# A helical minibinder against the 5' nucleotidase NT5C

The target was the bacterial 5' nucleotidase, deoxy (pyrimidine), type C protein (NT5C): MDIEPRLGVDFGRVIHGGLLAPGDDDTVFLDGTFEEALASSATEGVYEVLPGLVEAFGGRAWIISKCGERVQKRTLAWLDHHDFYARTGIPRSNVRFCRKRRDKARHCAELGITHMIDDRLDVHDAVREIVPYRYLFGPKAGPDWVRHVPDWDAARVIREDIPVEPSRPATRRSR

The starting design was a 64-residue minibinder: MSSDELFEIYIATMKLLRYLLEEMRARGGDPADIEAIRRLRRTIRRVFIRRFLAREERERRSRR

Modelled complex:
Amino acid sequence: MDIEPRLGVDFGRVIHGGLLAPGDDDTVFLDGTFEEALASSATEGVYEVLPGLVEAFGGRAWIISKCGERVQKRTLAWLDHHDFYARTGIPRSNVRFCRKRRDKARHCAELGITHMIDDRLDVHDAVREIVPYRYLFGPKAGPDWVRHVPDWDAARVIREDIPVEPSRPATRRSR
Amino acid sequence: MSSDELFEIYIATMKLLRYLLEEMRARGGDPADIEAIRRLRRTIRRVFIRRFLAREERERRSRR
């Protein structure tokens, strides 16, 4: 029996601070004041697309972020500040942090992640044996073992990769 | 065996099977053997991941 679809989404440069012009980056989130970090913007298109994906995954969606403790605290504060959980349908309890890329792979395995959105090819390589559907987010294309999604509008195709649900959990055929 | 050790063994095993598939396809290996190894990879992943999900379900029930 196949595992129900479960979506993993990176925070940095996917939910927050992605698709910036060349030379711009999200250093304010790392180096700025707490208030500047809170004010910093979500990636263009995230609120237009991610809620529909979360719904398509039946609410089985997680934020999985590799970062140090300072950024973890800022990430949680940012998510609360922008009402992100209510706006997307991702449960507050579904945020996971780790320090190393290998630990992100372990989280994906432990959560049964089937579809992963991340801007880093090295992350996709680390989860290659765990996550069947891997989406490289952002302007740079990758090799043929990831699906390139250049922006959130392109990420709408992820819905097409959700497997047809197995037979309903009815005890008899009644359709 | 620790959970970390088992996870490392899983990753190494799955990588070995993937590299073997890549070599067999490059050298024109027997299609039936290739499909059998692909099926084995899918089966191992399913069994291993279900083990984690069952553990998480027990923890969710015990907390709330």

The site combined a target helix bearing Arg106, Ala109 and Glu110, a loop from Arg128 to Pro132, and the target's N-terminus. Binder helix 1 ran from target Arg106 to the loop, while helix 2 touched all three parts. All complexes described here were computer models, and every binding outcome was predicted from them rather than measured. Each step made one or more substitutions in the template, the best binder up to that point.

## The nonpolar patch and its charged borders

The first step, Ile49 to Met, came out behind in the prediction. On binder helix 2, the isoleucine had rested against target Ile3 and Ala109. Methionine kept both and also reached target Ile130, so wider contact was no gain, perhaps because a flexible chain fitted less snugly.

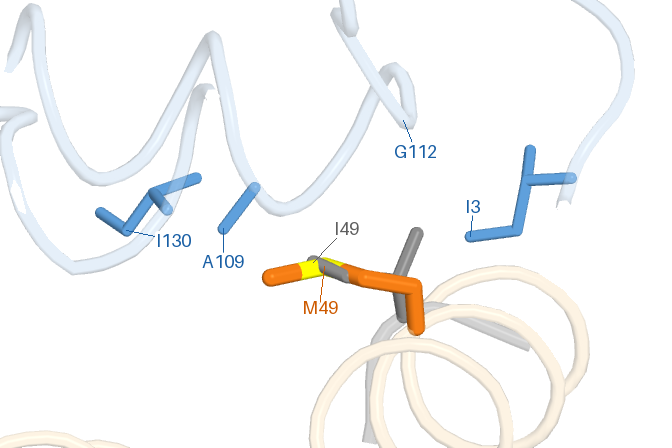
Ile49 to Met near target Ile3, Ala109 and Ile130, with the old side chain gray, the new one orange and target residues blue. These views use one predicted model apiece and draw its polar contacts as dashes; the text counts only contacts that most of the models share.

Phe7 to Ser, Ile49 to Ala and Glu56 to Gly were together predicted to be very damaging. Binder Phe7 had covered target Arg106, Ala109 and Ile130, whereas Glu56 had only grazed target Glu110. The variant could not be placed reliably. Loss of nonpolar bulk was a likely cause, though glycine may also have loosened helix 2.

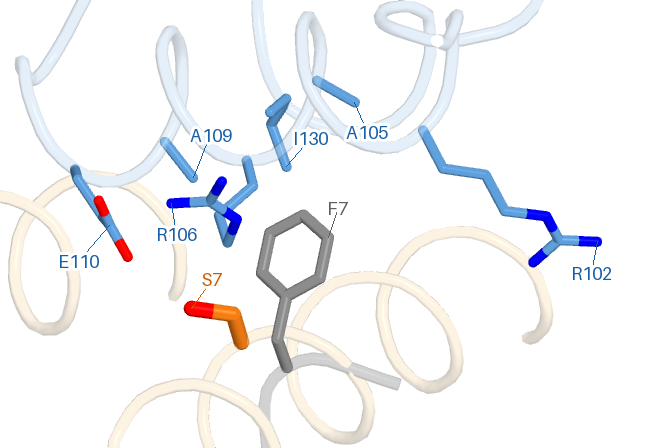
Phe7 to Ser, with target Arg106, Ala109 and Ile130 among its neighbours.

Combining Phe7 to Leu, Glu22 to Lys and Ile49 to Leu put the design far behind in the prediction, with no dependable binding mode. The leucines preserved nonpolar character but altered shape, and lysine put a positive charge where binder Glu22 had paired with target Arg128. Their separate costs could not be told apart.

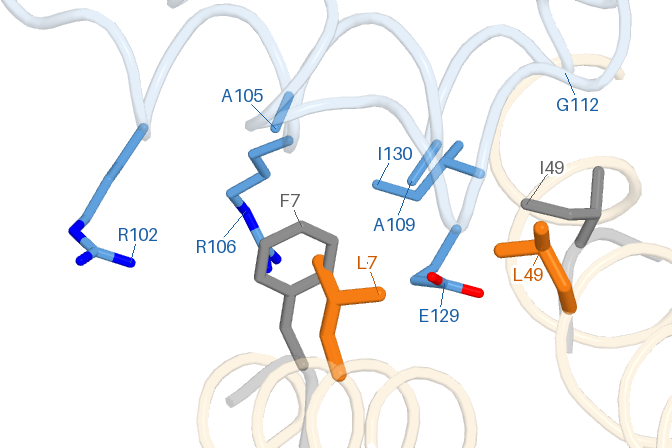
Phe7 to Leu and Ile49 to Leu, around target Arg106, Ala109, Gly112 and Ile130.

Arg18 to Gly, Arg41 to Glu and Phe52 to Tyr were jointly predicted to be very harmful, and the docking became uncertain. Both binder arginines had formed salt bridges with target Glu129, and Phe52 had lain against target Ala109 and Glu110. Removing the partners of Glu129 and adding an acid nearby offered a plausible explanation, but the tyrosine was never tested alone.

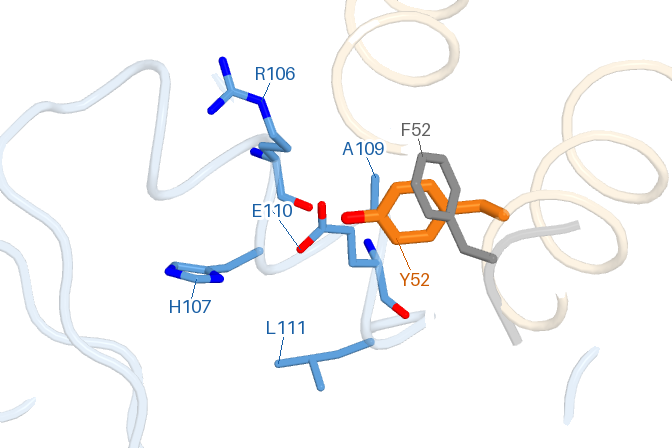
Phe52 to Tyr, overlaid on the template's pose beside target Arg106, Ala109 and Glu110.

Ile49 to Val was predicted to be harmful. The shorter side chain kept target Ile3 and met Gly112, but lost Ala109. Since methionine had also fallen behind, this position seemed to prefer the particular length and branching of isoleucine.

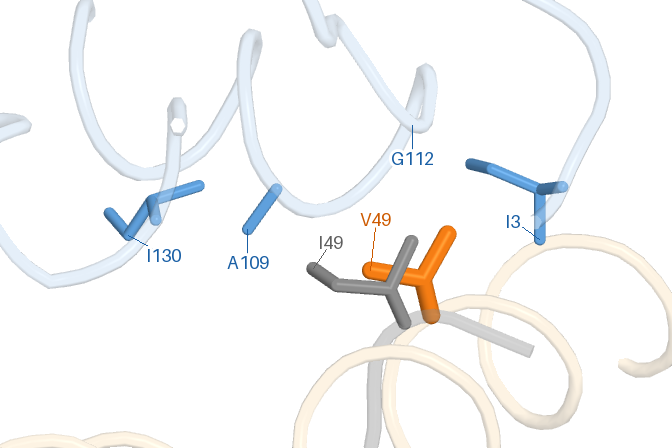
Ile49 to Val among target Ile3, Ala109, Gly112 and Ile130.

Asp4 to Glu, near the start of helix 1, was predicted to be tolerated, leaving the design about level and the template unchanged. Aspartate had made a salt bridge with target Arg106, which the longer glutamate only brushed. That particular pairing apparently contributed little.

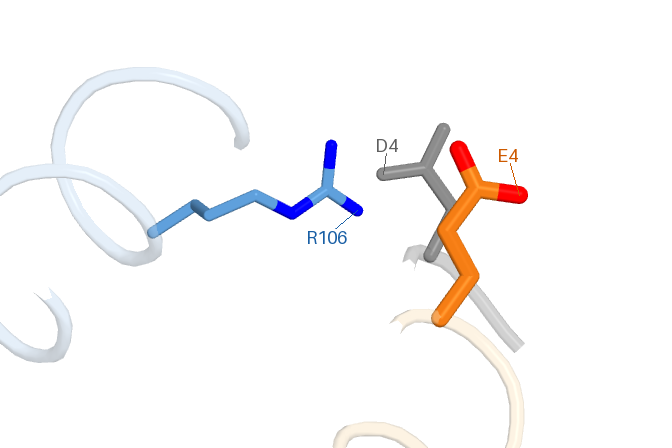
Asp4 to Glu beside target Arg106.

## Around target Glu129

With Ile11 to Asn, the design came out behind in the prediction. The helix 1 isoleucine had packed against target Glu129 and Ile130, and the polar asparagine hardly reached either. The salt bridge from binder Glu22 to target Arg128 also disappeared, suggesting that this packing helped seat the helix along the loop.

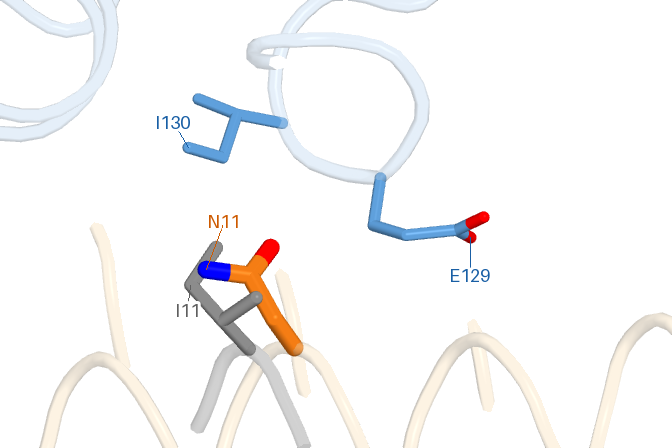
Ile11 to Asn next to target Glu129 and Ile130.

Arg41 to Tyr was predicted to be severely damaging. The arginine had reached from helix 2 to pair with target Glu129, and without it the model found no convincing placement. A neutral ring cannot supply that salt bridge, and its bulk may also have been awkward here.

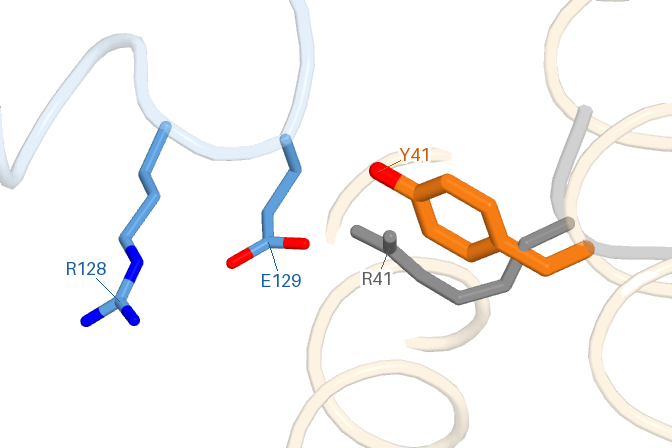
Arg41 to Tyr, superimposed on the template's pose near target Arg128 and Glu129.

## Helix 2, from the target's N-terminus to Glu110

The next step combined Arg46 to Ile, Phe48 to Met and Glu59 to Arg, and came out ahead in the prediction, becoming the template. Binder Arg46 had touched target Met1, and isoleucine touched Asp2 as well. Position 48 had no lasting target contact in either form. Binder Glu59 had also been unengaged, but arginine there formed a salt bridge with target Glu110.

That bridge was an attractive explanation, although no variant isolated it. The gain came even though binder Phe52 lost touch with target Glu110, and binder Arg60 drew near the like charge of target Arg96.

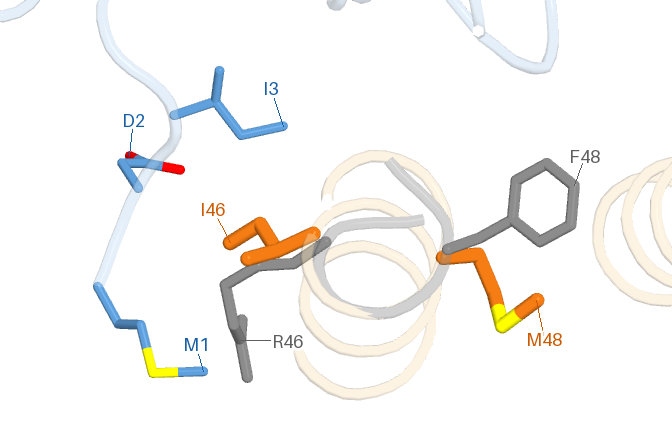
Arg46 to Ile and Phe48 to Met, shown with target Met1, Asp2 and Ile3.

On this new template, Arg42 to Glu was predicted to be harmful. Arginine had just skimmed target Asp2, and glutamate made no stable contact, possibly because the acids repelled. Binder Arg45 and Met48 gained contacts with target Ile130, but binder Tyr10 lost its hydrogen bond to the backbone of target Glu129.

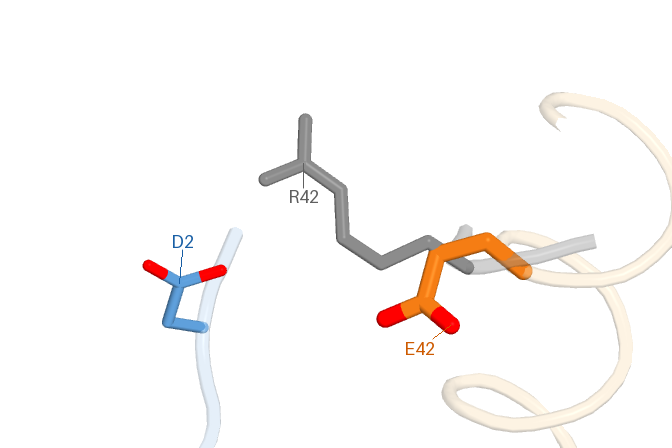
Arg42 to Glu near target Asp2.

Phe52 to Met fell behind in the prediction. The ring had sat on target Ala109. Methionine touched both Ala109 and Glu110, while binder Glu56 lost its packing against that glutamate. A flat, rigid ring may have covered this helix surface better than a flexible chain.

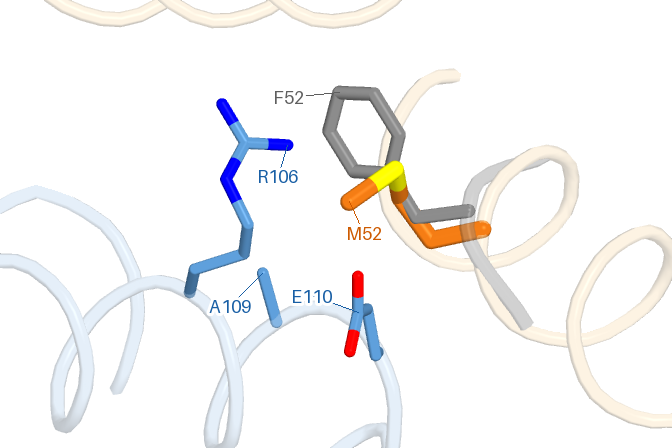
Phe52 to Met facing target Arg106, Ala109 and Glu110.

## Helix 1 along the target loop

Met14 to Leu was predicted to be damaging. Both side chains lay against target Glu129, but with leucine the hydrogen bond from binder Tyr10 to that residue's backbone was lost, while helix 2 gained packing on target Ile130 and Glu110. A similar exchange had accompanied Arg42 to Glu, hinting that extra packing did not repay the hydrogen bond.

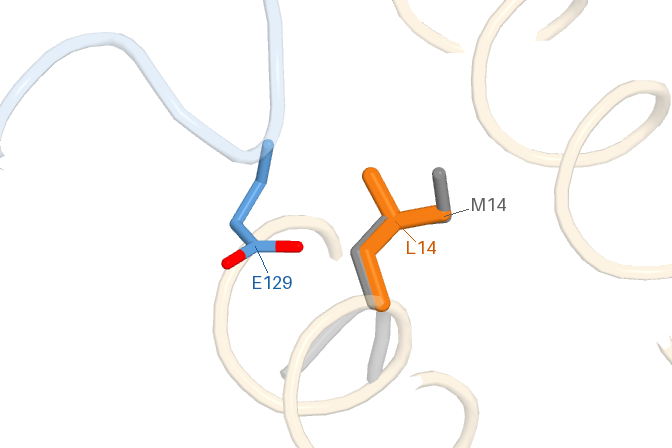
Met14 to Leu against target Glu129.

Arg18 to Met came out far behind in the prediction. The binder arginine had lain along target Arg128, despite their like charges, and formed a salt bridge with target Glu129. Methionine offered a long chain without the charge, and the complex could no longer be modelled with confidence.

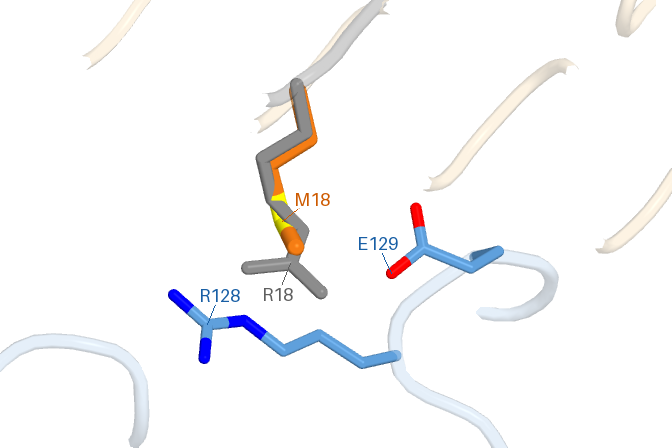
Arg18 to Met, laid onto the template's pose beside target Arg128 and Glu129.

Arg18 to Tyr was predicted to be very harmful, and it too left the binder's position unresolved. An aromatic ring can stack on arginine and a hydroxyl can bond to glutamate, yet neither possibility rescued the design. Together, these substitutions pointed to the charge pairing with target Glu129 as the likely requirement.

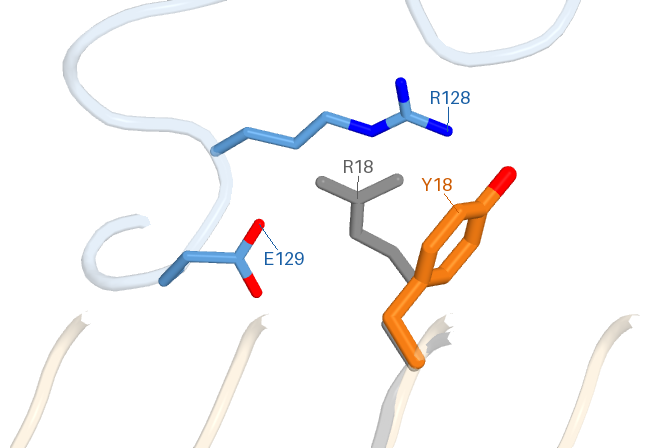
Arg18 to Tyr, laid onto the template's pose with target Arg128 and Glu129.

## The far end of helix 2, by target Glu110 and Leu111

Glu56 to Ala was predicted to be advantageous and was carried into the template. The binder glutamate had pressed against target Glu110, bringing negative charges together. Alanine kept the packing and presumably relieved the repulsion, and it is also a good helix former.

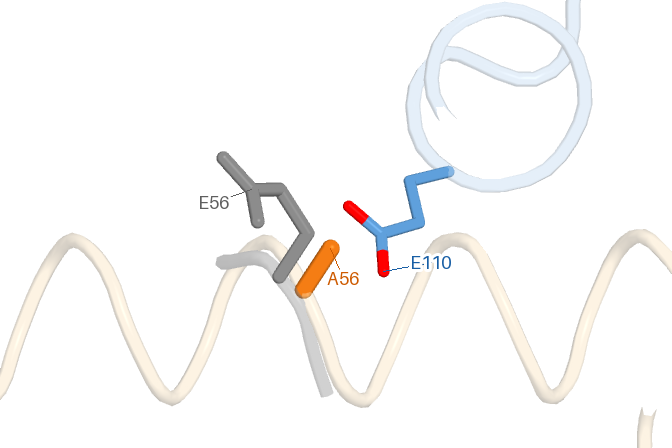
Glu56 to Ala opposite target Glu110.

Ile46 to Val, further back on the helix, was predicted to be harmless but no improvement, so isoleucine stayed. In this template it touched target Met1, whereas valine touched Met1, Asp2 and Ile3. The target's N-terminus seemed to accommodate either branched side chain.

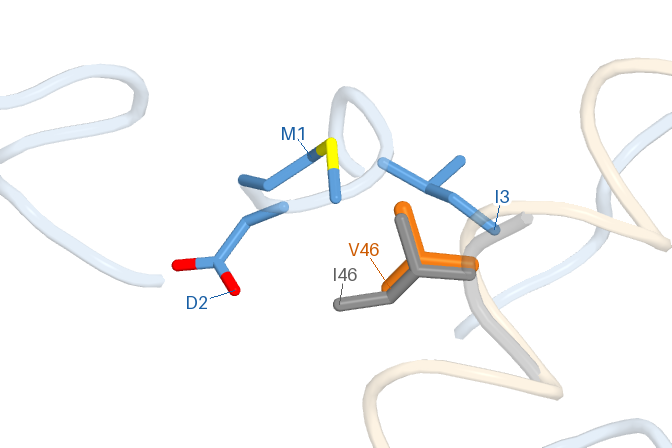
Ile46 to Val alongside target Met1, Asp2 and Ile3.

Ala56 to Val left the design far behind in the prediction. Valine still met target Glu110, but the salt bridge from binder Arg59 to that residue was gone, and new packing of binder Arg50 on target Asp2 did not compensate. The branched side chain may have obstructed the bridge or strained the helix.

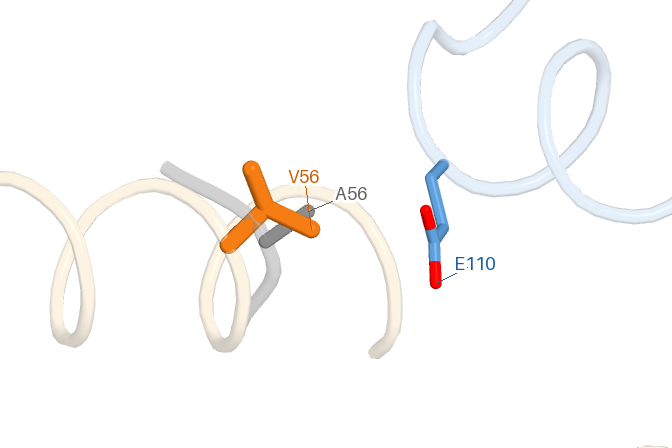
Ala56 to Val next to target Glu110.

Asp4 to Glu, Arg18 to His and Leu53 to Ile were together predicted to be highly damaging, and no trustworthy arrangement emerged. Binder Leu53, initially against target Ile3, had by now settled on target Arg6 and Leu111. Since Glu4 had been tolerated earlier and other replacements of binder Arg18 had fared badly, histidine was the main suspect, though the isoleucine could not be cleared.

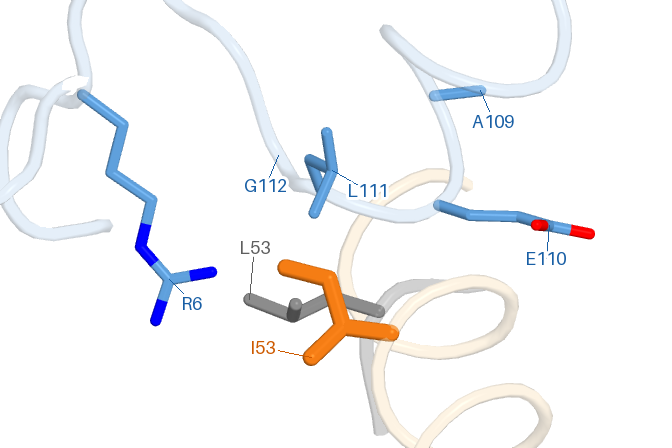
Leu53 to Ile near target Arg6, Leu111 and Gly112.

Leu53 to Met was predicted to be helpful and was kept. Methionine retained the contacts with target Arg6 and Leu111 and extended to Gly112. Its longer, unbranched chain probably followed the surface at the end of the target helix more closely. Binder Ile11 also regained packing against target Glu129.

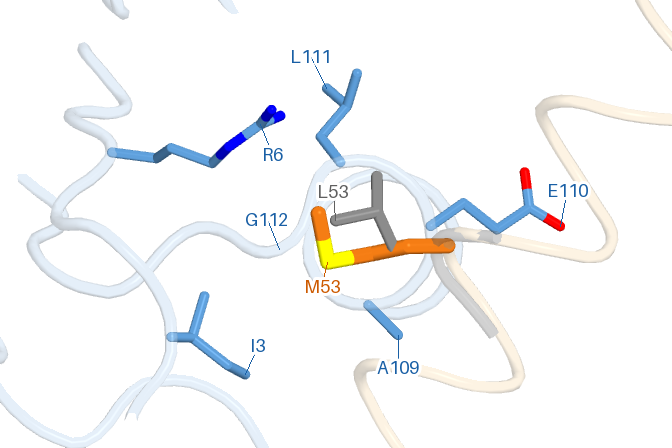
Leu53 to Met among target Ile3, Arg6, Leu111 and Gly112.

## The whole interface

That step gave the best design of the run, which carried Arg46 to Ile, Phe48 to Met, Leu53 to Met, Glu56 to Ala and Glu59 to Arg. It came out far ahead of the start in the prediction, with a confidently modelled interface.

Its sequence was: MSSDELFEIYIATMKLLRYLLEEMRARGGDPADIEAIRRLRRTIRIVMIRRFMARAERRRRSRR

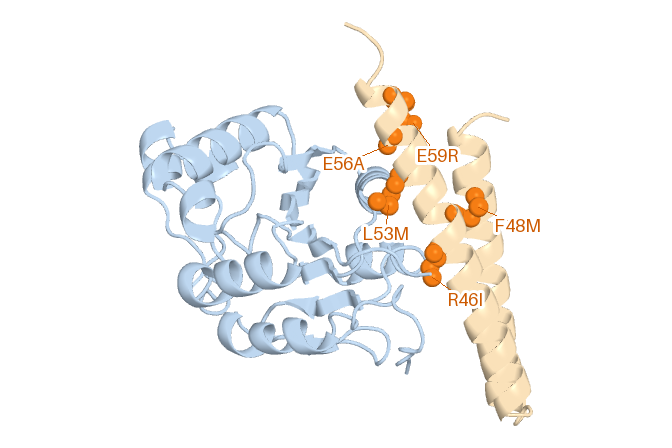
The final complex, with the target pale blue, the binder pale orange and side chains that differ from the start as orange spheres.

The predictions favored a binder that held target Glu129 with arginines at positions 18 and 41, supported by packing from binder Ile11 and Met14 and a hydrogen bond from Tyr10 to the target backbone. Around target Ala109, they preferred isoleucine at binder position 49 and phenylalanine at 52. Binder Phe7 and Glu22 also looked worth keeping, though they were changed only in combinations.

Near target Glu110 and Leu111, the favored arrangement was methionine at binder position 53, a small, uncharged alanine at 56 and probably arginine at 59. Binder positions 4 and 46 accepted conservative substitutions. The predictions argued against neutral replacements at 18 or 41, a small polar residue at 11, acids at 42 or 56, and valine at 56. Even swaps between nonpolar residues often fell behind, so shape appeared to matter more than simply touching more of the target.